User: Which surface of the putative regulatory protein ATW55_06850, from Bacillota, does this nanobody cover?
Target, possibly one domain of the protein: MNDRLIDLGYGSYVASSRILAIVNPESAPIKRLIQDAREQMKLIDATFGKKTRAVIMADSGHVILAAIEPEAVTARATQDPDKDVHKAQEAGN
Starting nanobody: QVQLQESGGGLVQAGGSLRLSCAASGSTSGIEQMDWDRQAPGKQRELVATIYLDVFISYADSVKGRFTISRDNAKNTVYLQMNSLKPEDTAVYYCNAIEFLGGGEAYEYWGQGTQVTVSS

Here is the predicted structure of the unmutated complex.
């Protein structure tokens, strides 16, 4: 497996190395970005009917909606078995 | 202009495993999404698993933890590893690819389907 998959819940996963940004869905600019992606058929809805809590922008141009918090996606995106020692030191608050 | 060929179906006992393959040929550079769908007799087709490039994977709730979708980009082939098979997994499994052309047009490409039968 060449890329770590991040569990988004409900059976969905995103490749860690392909994430450009993880943002909150609440602002008007992000809501417009989501609608633009939908119109371009670049929107992936991974919420499964639950409230959108994170918006993930991939380097492929896709916008992914997730029902887990942005902080959870970020934490999972930075976790790597080979890098856990480094990140464990940072997670000490 | 894209042809999809499934293989790997068959008859298997409950608890067993099968691996389905979907080979894509033709003008495949514009294909971003490939799915496995299934249709049991008398039921509507249901989405089983989705893969978008090497970016995003999703599974239907009924198969998560048992099925794994993967992709070999060098062979333009998508796989579905099916483990812990149950009689309710019996269906014709179809490979699907979606090409977005812009302007509101998209082409869906379907394979011919491969039968999976899980006996109890």
């Amino acid at each position: 497996m060449n890329d770590r998959l991040i569990d988004l819940g409900y059976g969905s996963y995103v490749a860690s190395s392909r994430i450009l940004a993880i943002v909150n869905p609440e602002s008007a600019p992000i809501k417009r970005l989501i609608q633009d992606a939908r119109e371009q058929m670049k929107l992936i809805d991974a919420t499964f009917g639950k409230k959108t809590r994170a918006v993930i922008m991939a380097d492929s141009g896709h916008v992914i909606l997730a029902a887990i918090e942005p902080e959870a996606v970020t934490a999972r995106a930075t976790q790597d078995p080979d890098k856990d020692v480094h990140k464990a030191q940072e997670a000490g608050n | 202009q894209v042809q999809l060929q499934e293989s790997g179906g068959g008859l298997v006992q409950a608890g067993g495993s099968l691996r389905l393959s979907c080979a894509a040929s033709g003008s495949t550079s514009g294909i971003e999404q490939m799915d496995w769908d299934r249709q049991a007799p008398g039921k509507q087709r249901e989405l089983v698993a989705t893969i978008y490039l090497d970016v995003f994977i999703s599974y239907a709730d009924s198969v998560k933890g048992r099925f794994t979708i993967s992709r070999d980009n060098a062979k333009n082939t998508v796989y579905l590893q099916m483990n812990s098979l149950k009689p309710e997994d019996t269906a014709v499994y179809y490979c699907n690819a979606i090409e977005f052309l812009g302007g509101g047009e998209a082409y869906e490409y379907w394979g011919q389907g491969t039968q999976v039968t899980v006996s109890s």

Expert: It covers a patch of strands and loops. The binder's CDR2 runs along target Gly11 to Ala15, pairing backbone to backbone, and lays side chains against target Arg18, Ile44, Ala46 and Ile64. From CDR1, Glu32 forms a salt bridge with target Lys42, while Phe100 in CDR3 rests on target Met41. Numbering is sequential along each chain, without an antibody scheme. All structures and binding changes here are computed, and none has been measured.

User: Would I57R leave the binder holding the target any differently from the starting design?

Expert: Yes, more strongly, by prediction. Ile57 in CDR2 makes a backbone hydrogen bond with target Tyr13 and packs against it. Arginine keeps the bond but packs on target Leu5 instead, a reach that may explain the gain. This mutant becomes the running best.

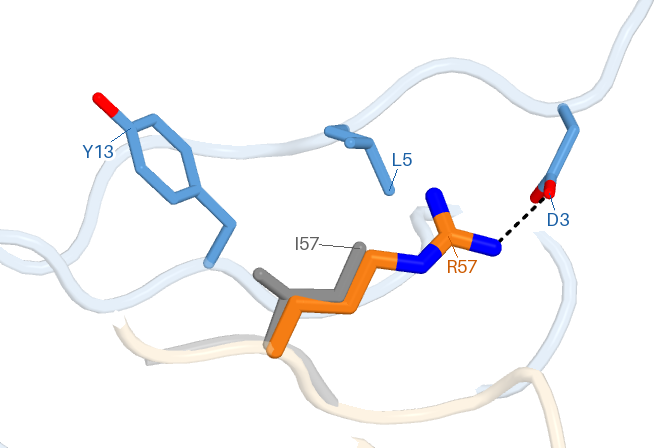
I57R near target Asp3, Leu5 and Tyr13, with the old side chain gray, the new one orange and target residues blue. In every panel, a dashed line is a polar contact in that particular model; the text follows the consensus of the predictions, so the two can differ.

User: Would G104L help or hurt the interaction?

Expert: Neither, really, in the predictions. Gly104 in CDR3 only grazes target Glu39 and Met41. Leucine settles against Glu39, but a hydrophobic side chain probably gains little from a charged neighbor. Glycine stays.

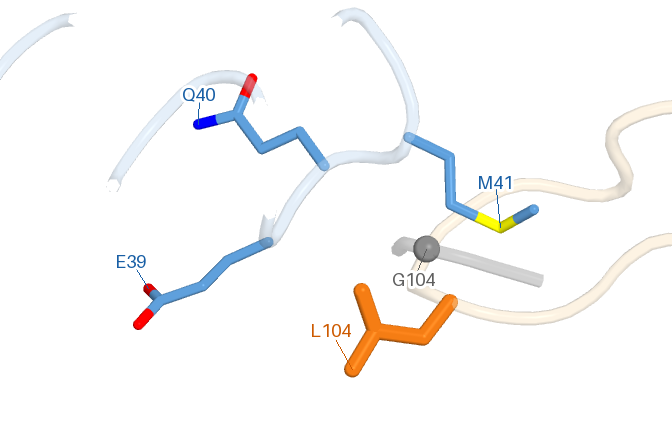
G104L beside target Glu39, Gln40 and Met41.

User: Does Y52G leave binding intact?

Expert: No, predicted binding is severely impaired. Tyr52 in CDR2 lies against target Ile44, and with glycine there the binder cannot be placed reliably. Removing the ring presumably takes away important hydrophobic cover.

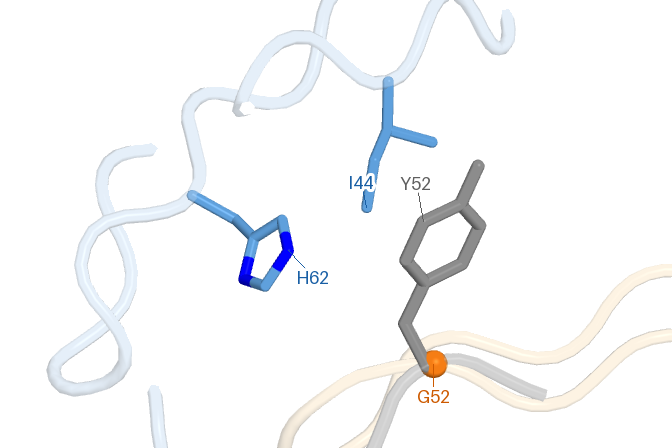
Y52G overlaid on the earlier pose, with target Ile44 and His62.

User: Would L53N+G104L bind any differently from the running best?

Expert: Yes, it is expected to bind far more weakly. Leu53 in CDR2 brushes target Ser60 and His62, and Gly104 brushes Glu39 and Met41; the mutant has no dependable docked position. Since G104L alone changes little, suspicion falls on the asparagine, though it is not tested separately.

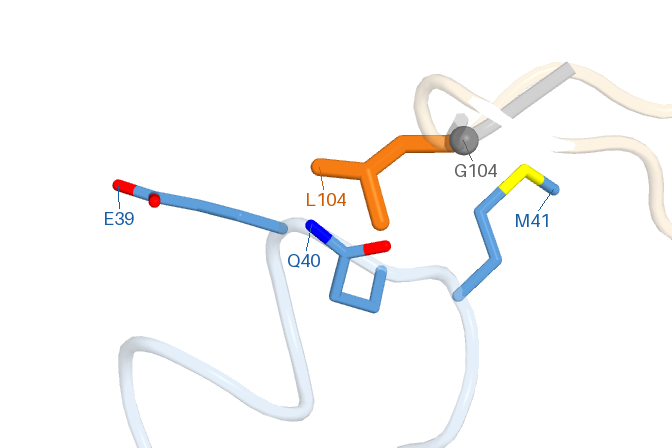
G104L from this pair, overlaid on the earlier pose near target Glu39, Gln40 and Met41.

User: Would F56Y help or hurt?

Expert: It is predicted to hurt badly. Phe56 in CDR2 nestles among target Ser12, Ile44, Ala46 and Ile64, whereas the tyrosine mutant yields no trustworthy complex. This largely hydrophobic site may lack room, or a hydrogen-bond partner, for the added hydroxyl.

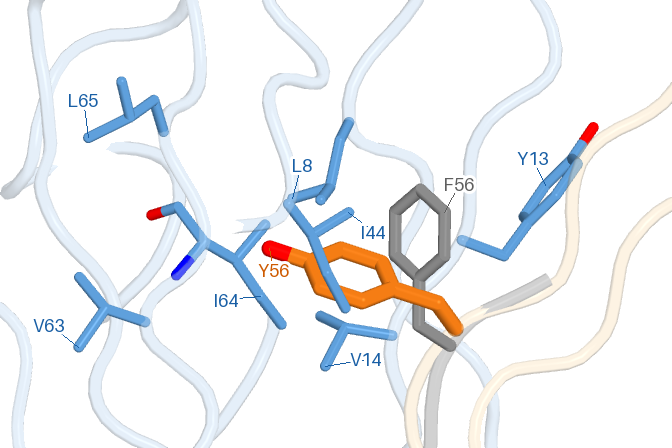
F56Y overlaid on the earlier pose, among target Leu8, Tyr13, Val14, Ile44, Val63, Ile64 and Leu65.

User: Does binding survive R57T?

Expert: Not fully: modelled binding weakens. Threonine retains the backbone hydrogen bond with target Tyr13 but loses arginine's packing on Leu5. Isoleucine also misses Leu5, which suggests that length matters here. Arg57 stays.

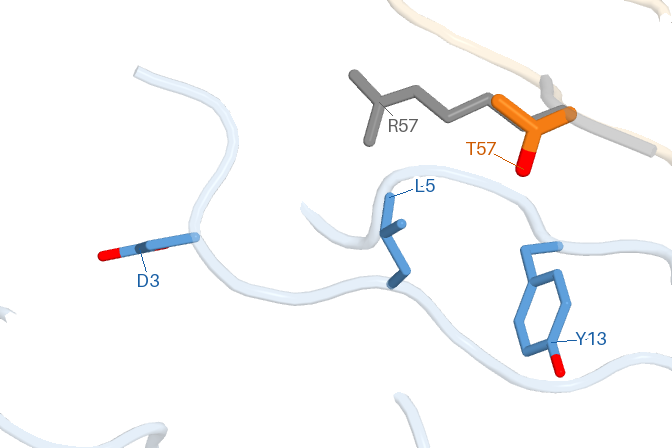
R57T with target Asp3, Leu5 and Tyr13.

User: Would D54K change how the binder holds the target?

Expert: Yes, the predicted hold is much weaker. In the running best, Asp54 in CDR2 forms a salt bridge with target Arg18. With lysine, no convincing binding arrangement emerges, plausibly because one positive charge would face another.

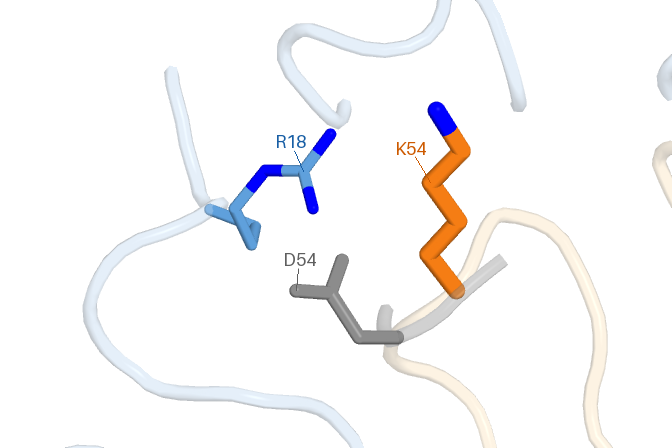
D54K overlaid on the earlier pose beside target Arg18.

User: Is L53V a help or a hindrance?

Expert: A hindrance, as computed. Leucine's light touch on target Ser60 and His62 disappears, leaving the shorter valine without lasting contact. So little contact hardly explains the loss; valine's branching next to the backbone might also disturb CDR2.

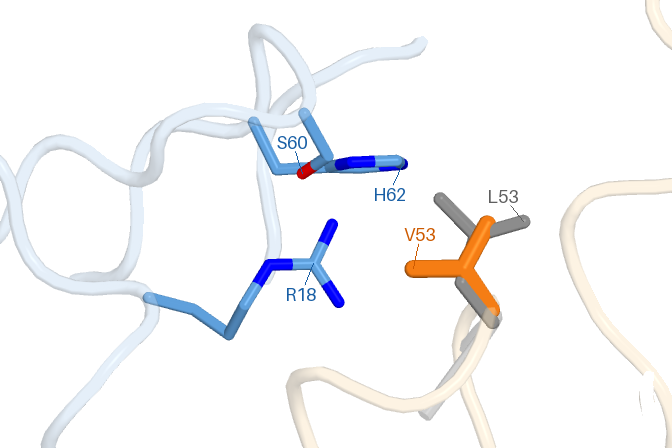
L53V near target Arg18, Ser60 and His62.

User: Does S58L preserve binding?

Expert: No, it impairs predicted binding. Ser58 in CDR2 both packs on and hydrogen-bonds to target Ser12. Leucine keeps the packing and reaches target Phe48, but the bond goes and the binder shifts. A small polar residue seems to fit better.

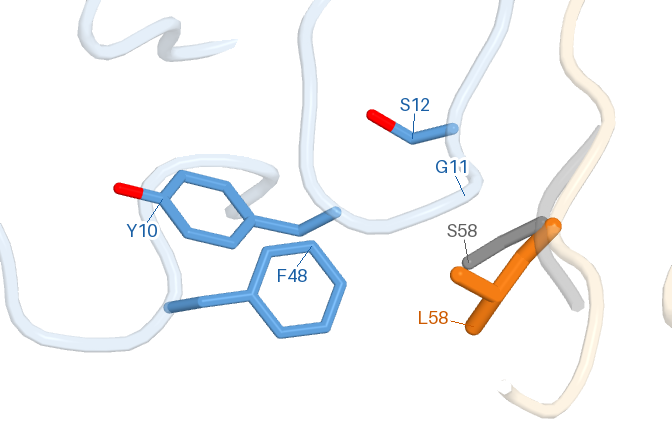
S58L with target Tyr10, Gly11, Ser12 and Phe48.

User: Would E32T bind any differently from the running best?

Expert: Yes, more weakly, according to the predictions. Besides its salt bridge with target Lys42, Glu32 in the running best hydrogen-bonds to target His62. Threonine keeps neither, probably because it is short and uncharged.

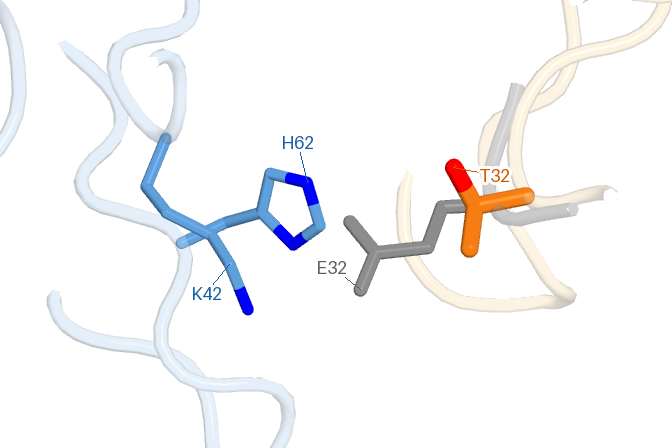
E32T near target Lys42 and His62.

User: Would E32N help or hurt there?

Expert: It is expected to hurt greatly. Glutamate's links to target Lys42 and His62 give way to a complex too uncertain to interpret. Both neutral replacements suggest a need for glutamate's charge and reach, though why asparagine fares worse is unclear.

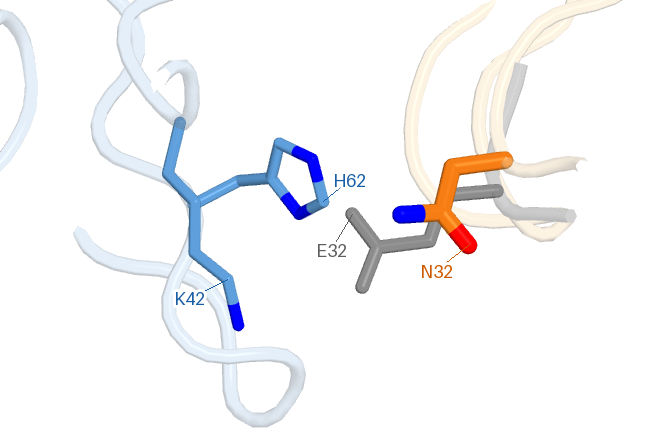
E32N near target Lys42 and His62.

User: Does L53H leave binding intact?

Expert: No, computed binding drops sharply. Where leucine skims target Ser60 and His62, histidine leaves the binder without a reliable placement. A polar ring may fit this part of CDR2 poorly, but the contacts cannot settle that.

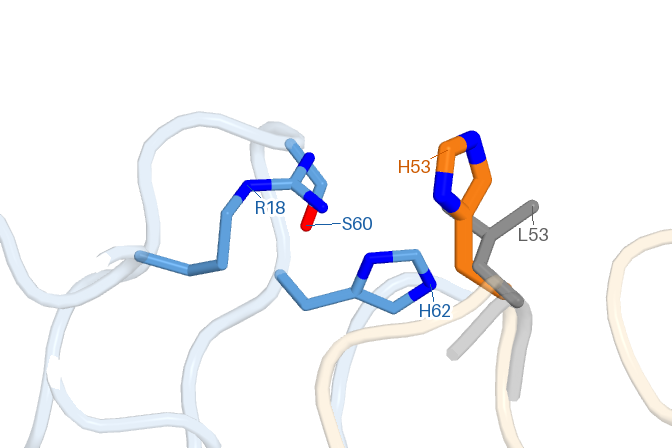
L53H with target Arg18, Ser60 and His62.

User: Would D54E make the binding any different?

Expert: No, predicted binding is essentially the same. Aspartate's salt bridge with target Arg18 gives way to glancing contact with Ala15 and Arg18. Considering lysine's result too, negative charge nearby may matter more than that exact bridge. Asp54 stays.

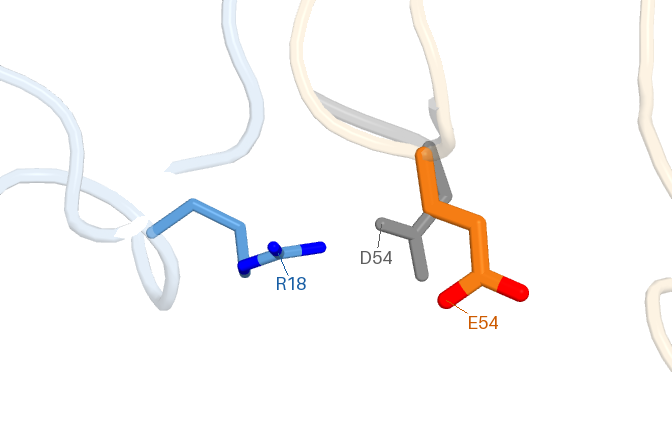
D54E beside target Arg18.

User: Would L53M help or hurt the interaction?

Expert: Hurt, in the modelled complex. Methionine grazes target Ser60 and His62 as leucine does, and also Arg18, but binder Glu32 loses its hydrogen bond to His62. As no replacement tried here matches leucine, its particular shape may support the surrounding interface.

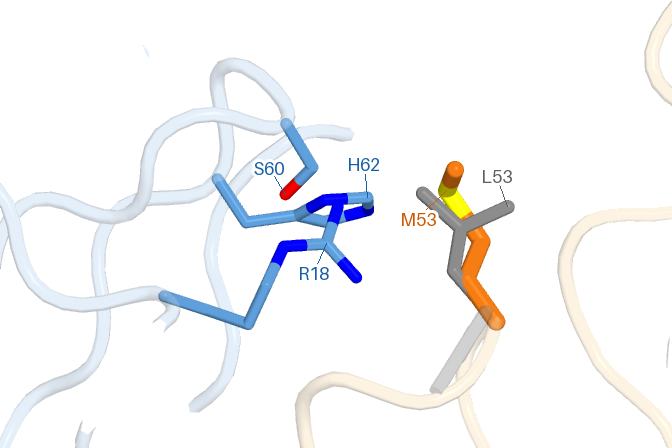
L53M near target Arg18, Ser60 and His62.

User: Does binding hold up with E105R?

Expert: Yes, and it is predicted to improve. Neither glutamate nor arginine at this CDR3 position touches the target consistently, so contacts do not explain the gain. Longer-range electrostatics or a change in loop shape are possibilities. The running best now carries I57R+E105R.

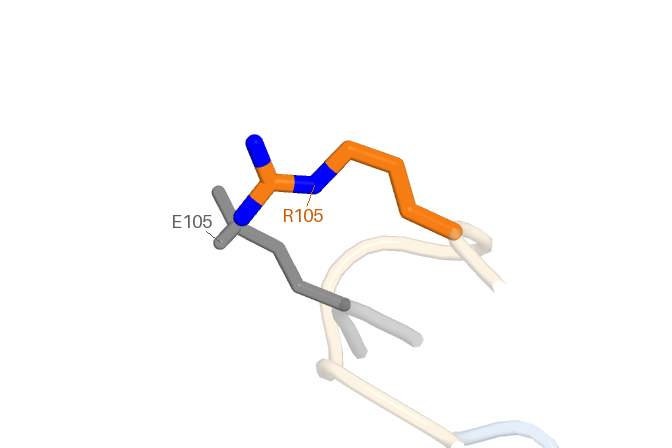
E105R, with no target residue close enough to be drawn.

User: Would Y52R+D54W bind differently from that running best?

Expert: Yes, far more weakly, by prediction. The pair removes both the tyrosine on target Ile44 and the aspartate paired with target Arg18, and no credible docking remains. Arginine may suit a hydrophobic neighbor poorly, and tryptophan offers no negative charge, but their effects cannot be separated.

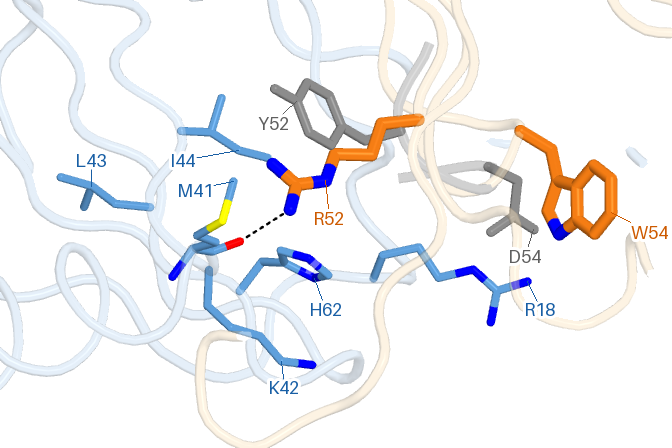
Y52R+D54W with target Arg18, Met41, Lys42, Leu43, Ile44 and His62.

User: Would F56S+F100I help or hurt?

Expert: The predictions have it hurting severely. In the running best, Phe56 contacts target Leu8, Ser12, Ile44, Ala46 and Ile64, while Phe100 lies on Met41. Without those rings, the binder's position is unresolved. Serine would probably leave the hydrophobic site underfilled, although isoleucine may share the blame.

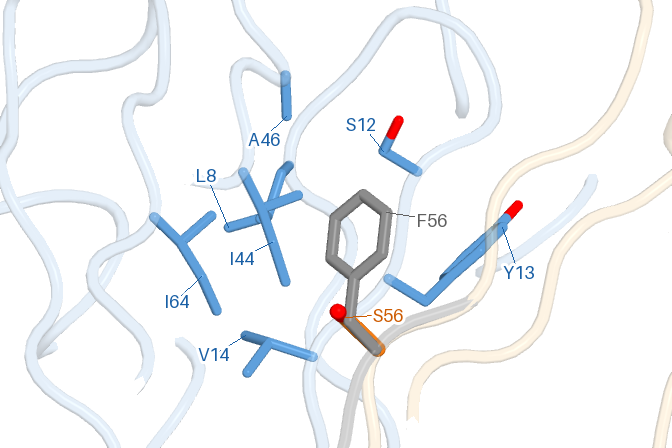
F56S overlaid on the earlier pose, among target Leu8, Ser12, Tyr13, Val14, Ile44, Ala46 and Ile64.

User: Does Q33R+Y59H leave binding intact?

Expert: Yes, and it strengthens predicted binding. Position 33 in CDR1 has no persistent target contact before or after. In CDR2, His59 keeps tyrosine's backbone pairing with target Gly11 and its packing on Tyr13, and adds a side-chain hydrogen bond to the Gly11 backbone. Binder Arg57 now packs on Tyr13 too. These additions could explain the gain, but neither replacement is tested alone. Both join the running best.

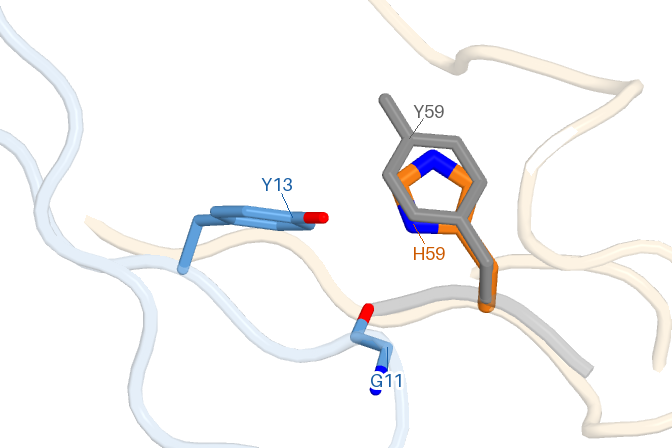
Y59H with target Gly11 and Tyr13.

User: Would Y52V+F56W bind any differently from the running best?

Expert: Yes, it is computed to bind much more weakly. Valine keeps contact with target Ile44 and adds His62. Tryptophan hydrogen-bonds to target Ser12 and retains phenylalanine's packing except on Leu8, while binder Ser58 loses its own bond to Ser12. The larger ring may crowd the site, or valine may cover Ile44 less well; the pair cannot tell us which.

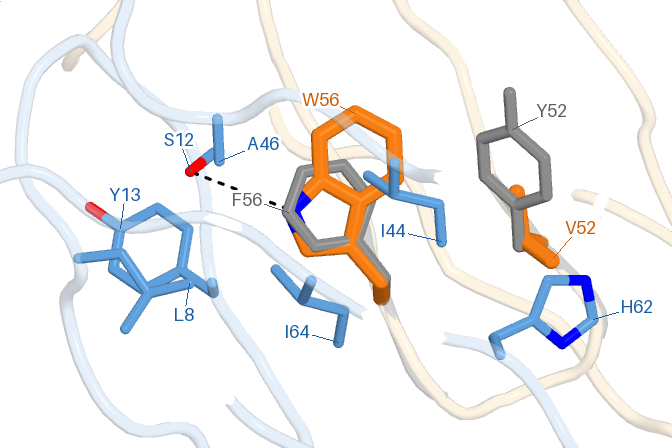
Y52V+F56W among target Leu8, Ser12, Tyr13, Ile44, Ala46, His62 and Ile64.

User: Which design is best overall?

Expert: The one carrying Q33R+I57R+Y59H+E105R, with a confidently modelled interface and far stronger predicted binding than the start.
Its sequence: QVQLQESGGGLVQAGGSLRLSCAASGSTSGIERMDWDRQAPGKQRELVATIYLDVFRSHADSVKGRFTISRDNAKNTVYLQMNSLKPEDTAVYYCNAIEFLGGGRAYEYWGQGTQVTVSS

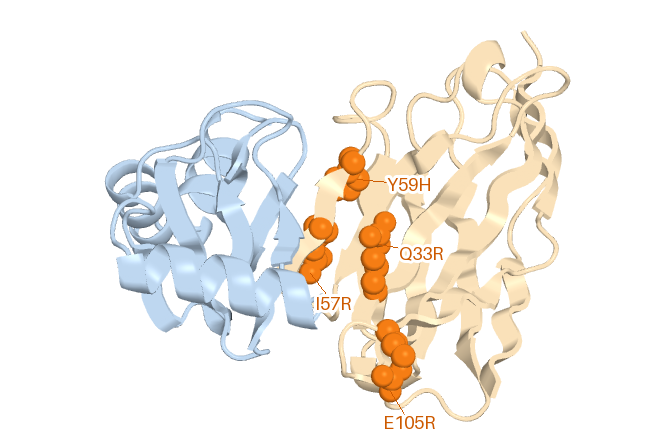
The whole final complex, with the target pale blue, the binder pale orange and side chains that differ from the start as orange spheres.

User: What does this target want from a binder?

Expert: The predictions favor a CDR2 whose residues 55, 57 and 59 pair with the backbone of target Ala15, Tyr13 and Gly11. Around that pairing, they favor phenylalanine at 56 in the hydrophobic site by Ile44 and Ile64, tyrosine at 52 over Ile44, a long arginine at 57 reaching Leu5, and a small serine at 58 bonding to Ser12. Leucine is preferred at 53 despite its faint contact.

Acidic side chains suit position 32, where glutamate meets target Lys42 and His62, and position 54 near Arg18, even though Asp54 also lies close to the like-charged target Asp3. Arg105 is favored for reasons the contacts do not reveal, and His59 and Arg33 are supported only together. Binder Phe100 and Ala106 rest on Met41, and framework Lys64 on Gly11, but their individual worth is untested.

The predictions argue against stripping the ring from 52, adding even a hydroxyl at 56, shortening 57, putting bulk at 58, neutralizing 32 or making 54 positive. Extra contact alone, as with leucine at 58 or 104, brings no predicted gain.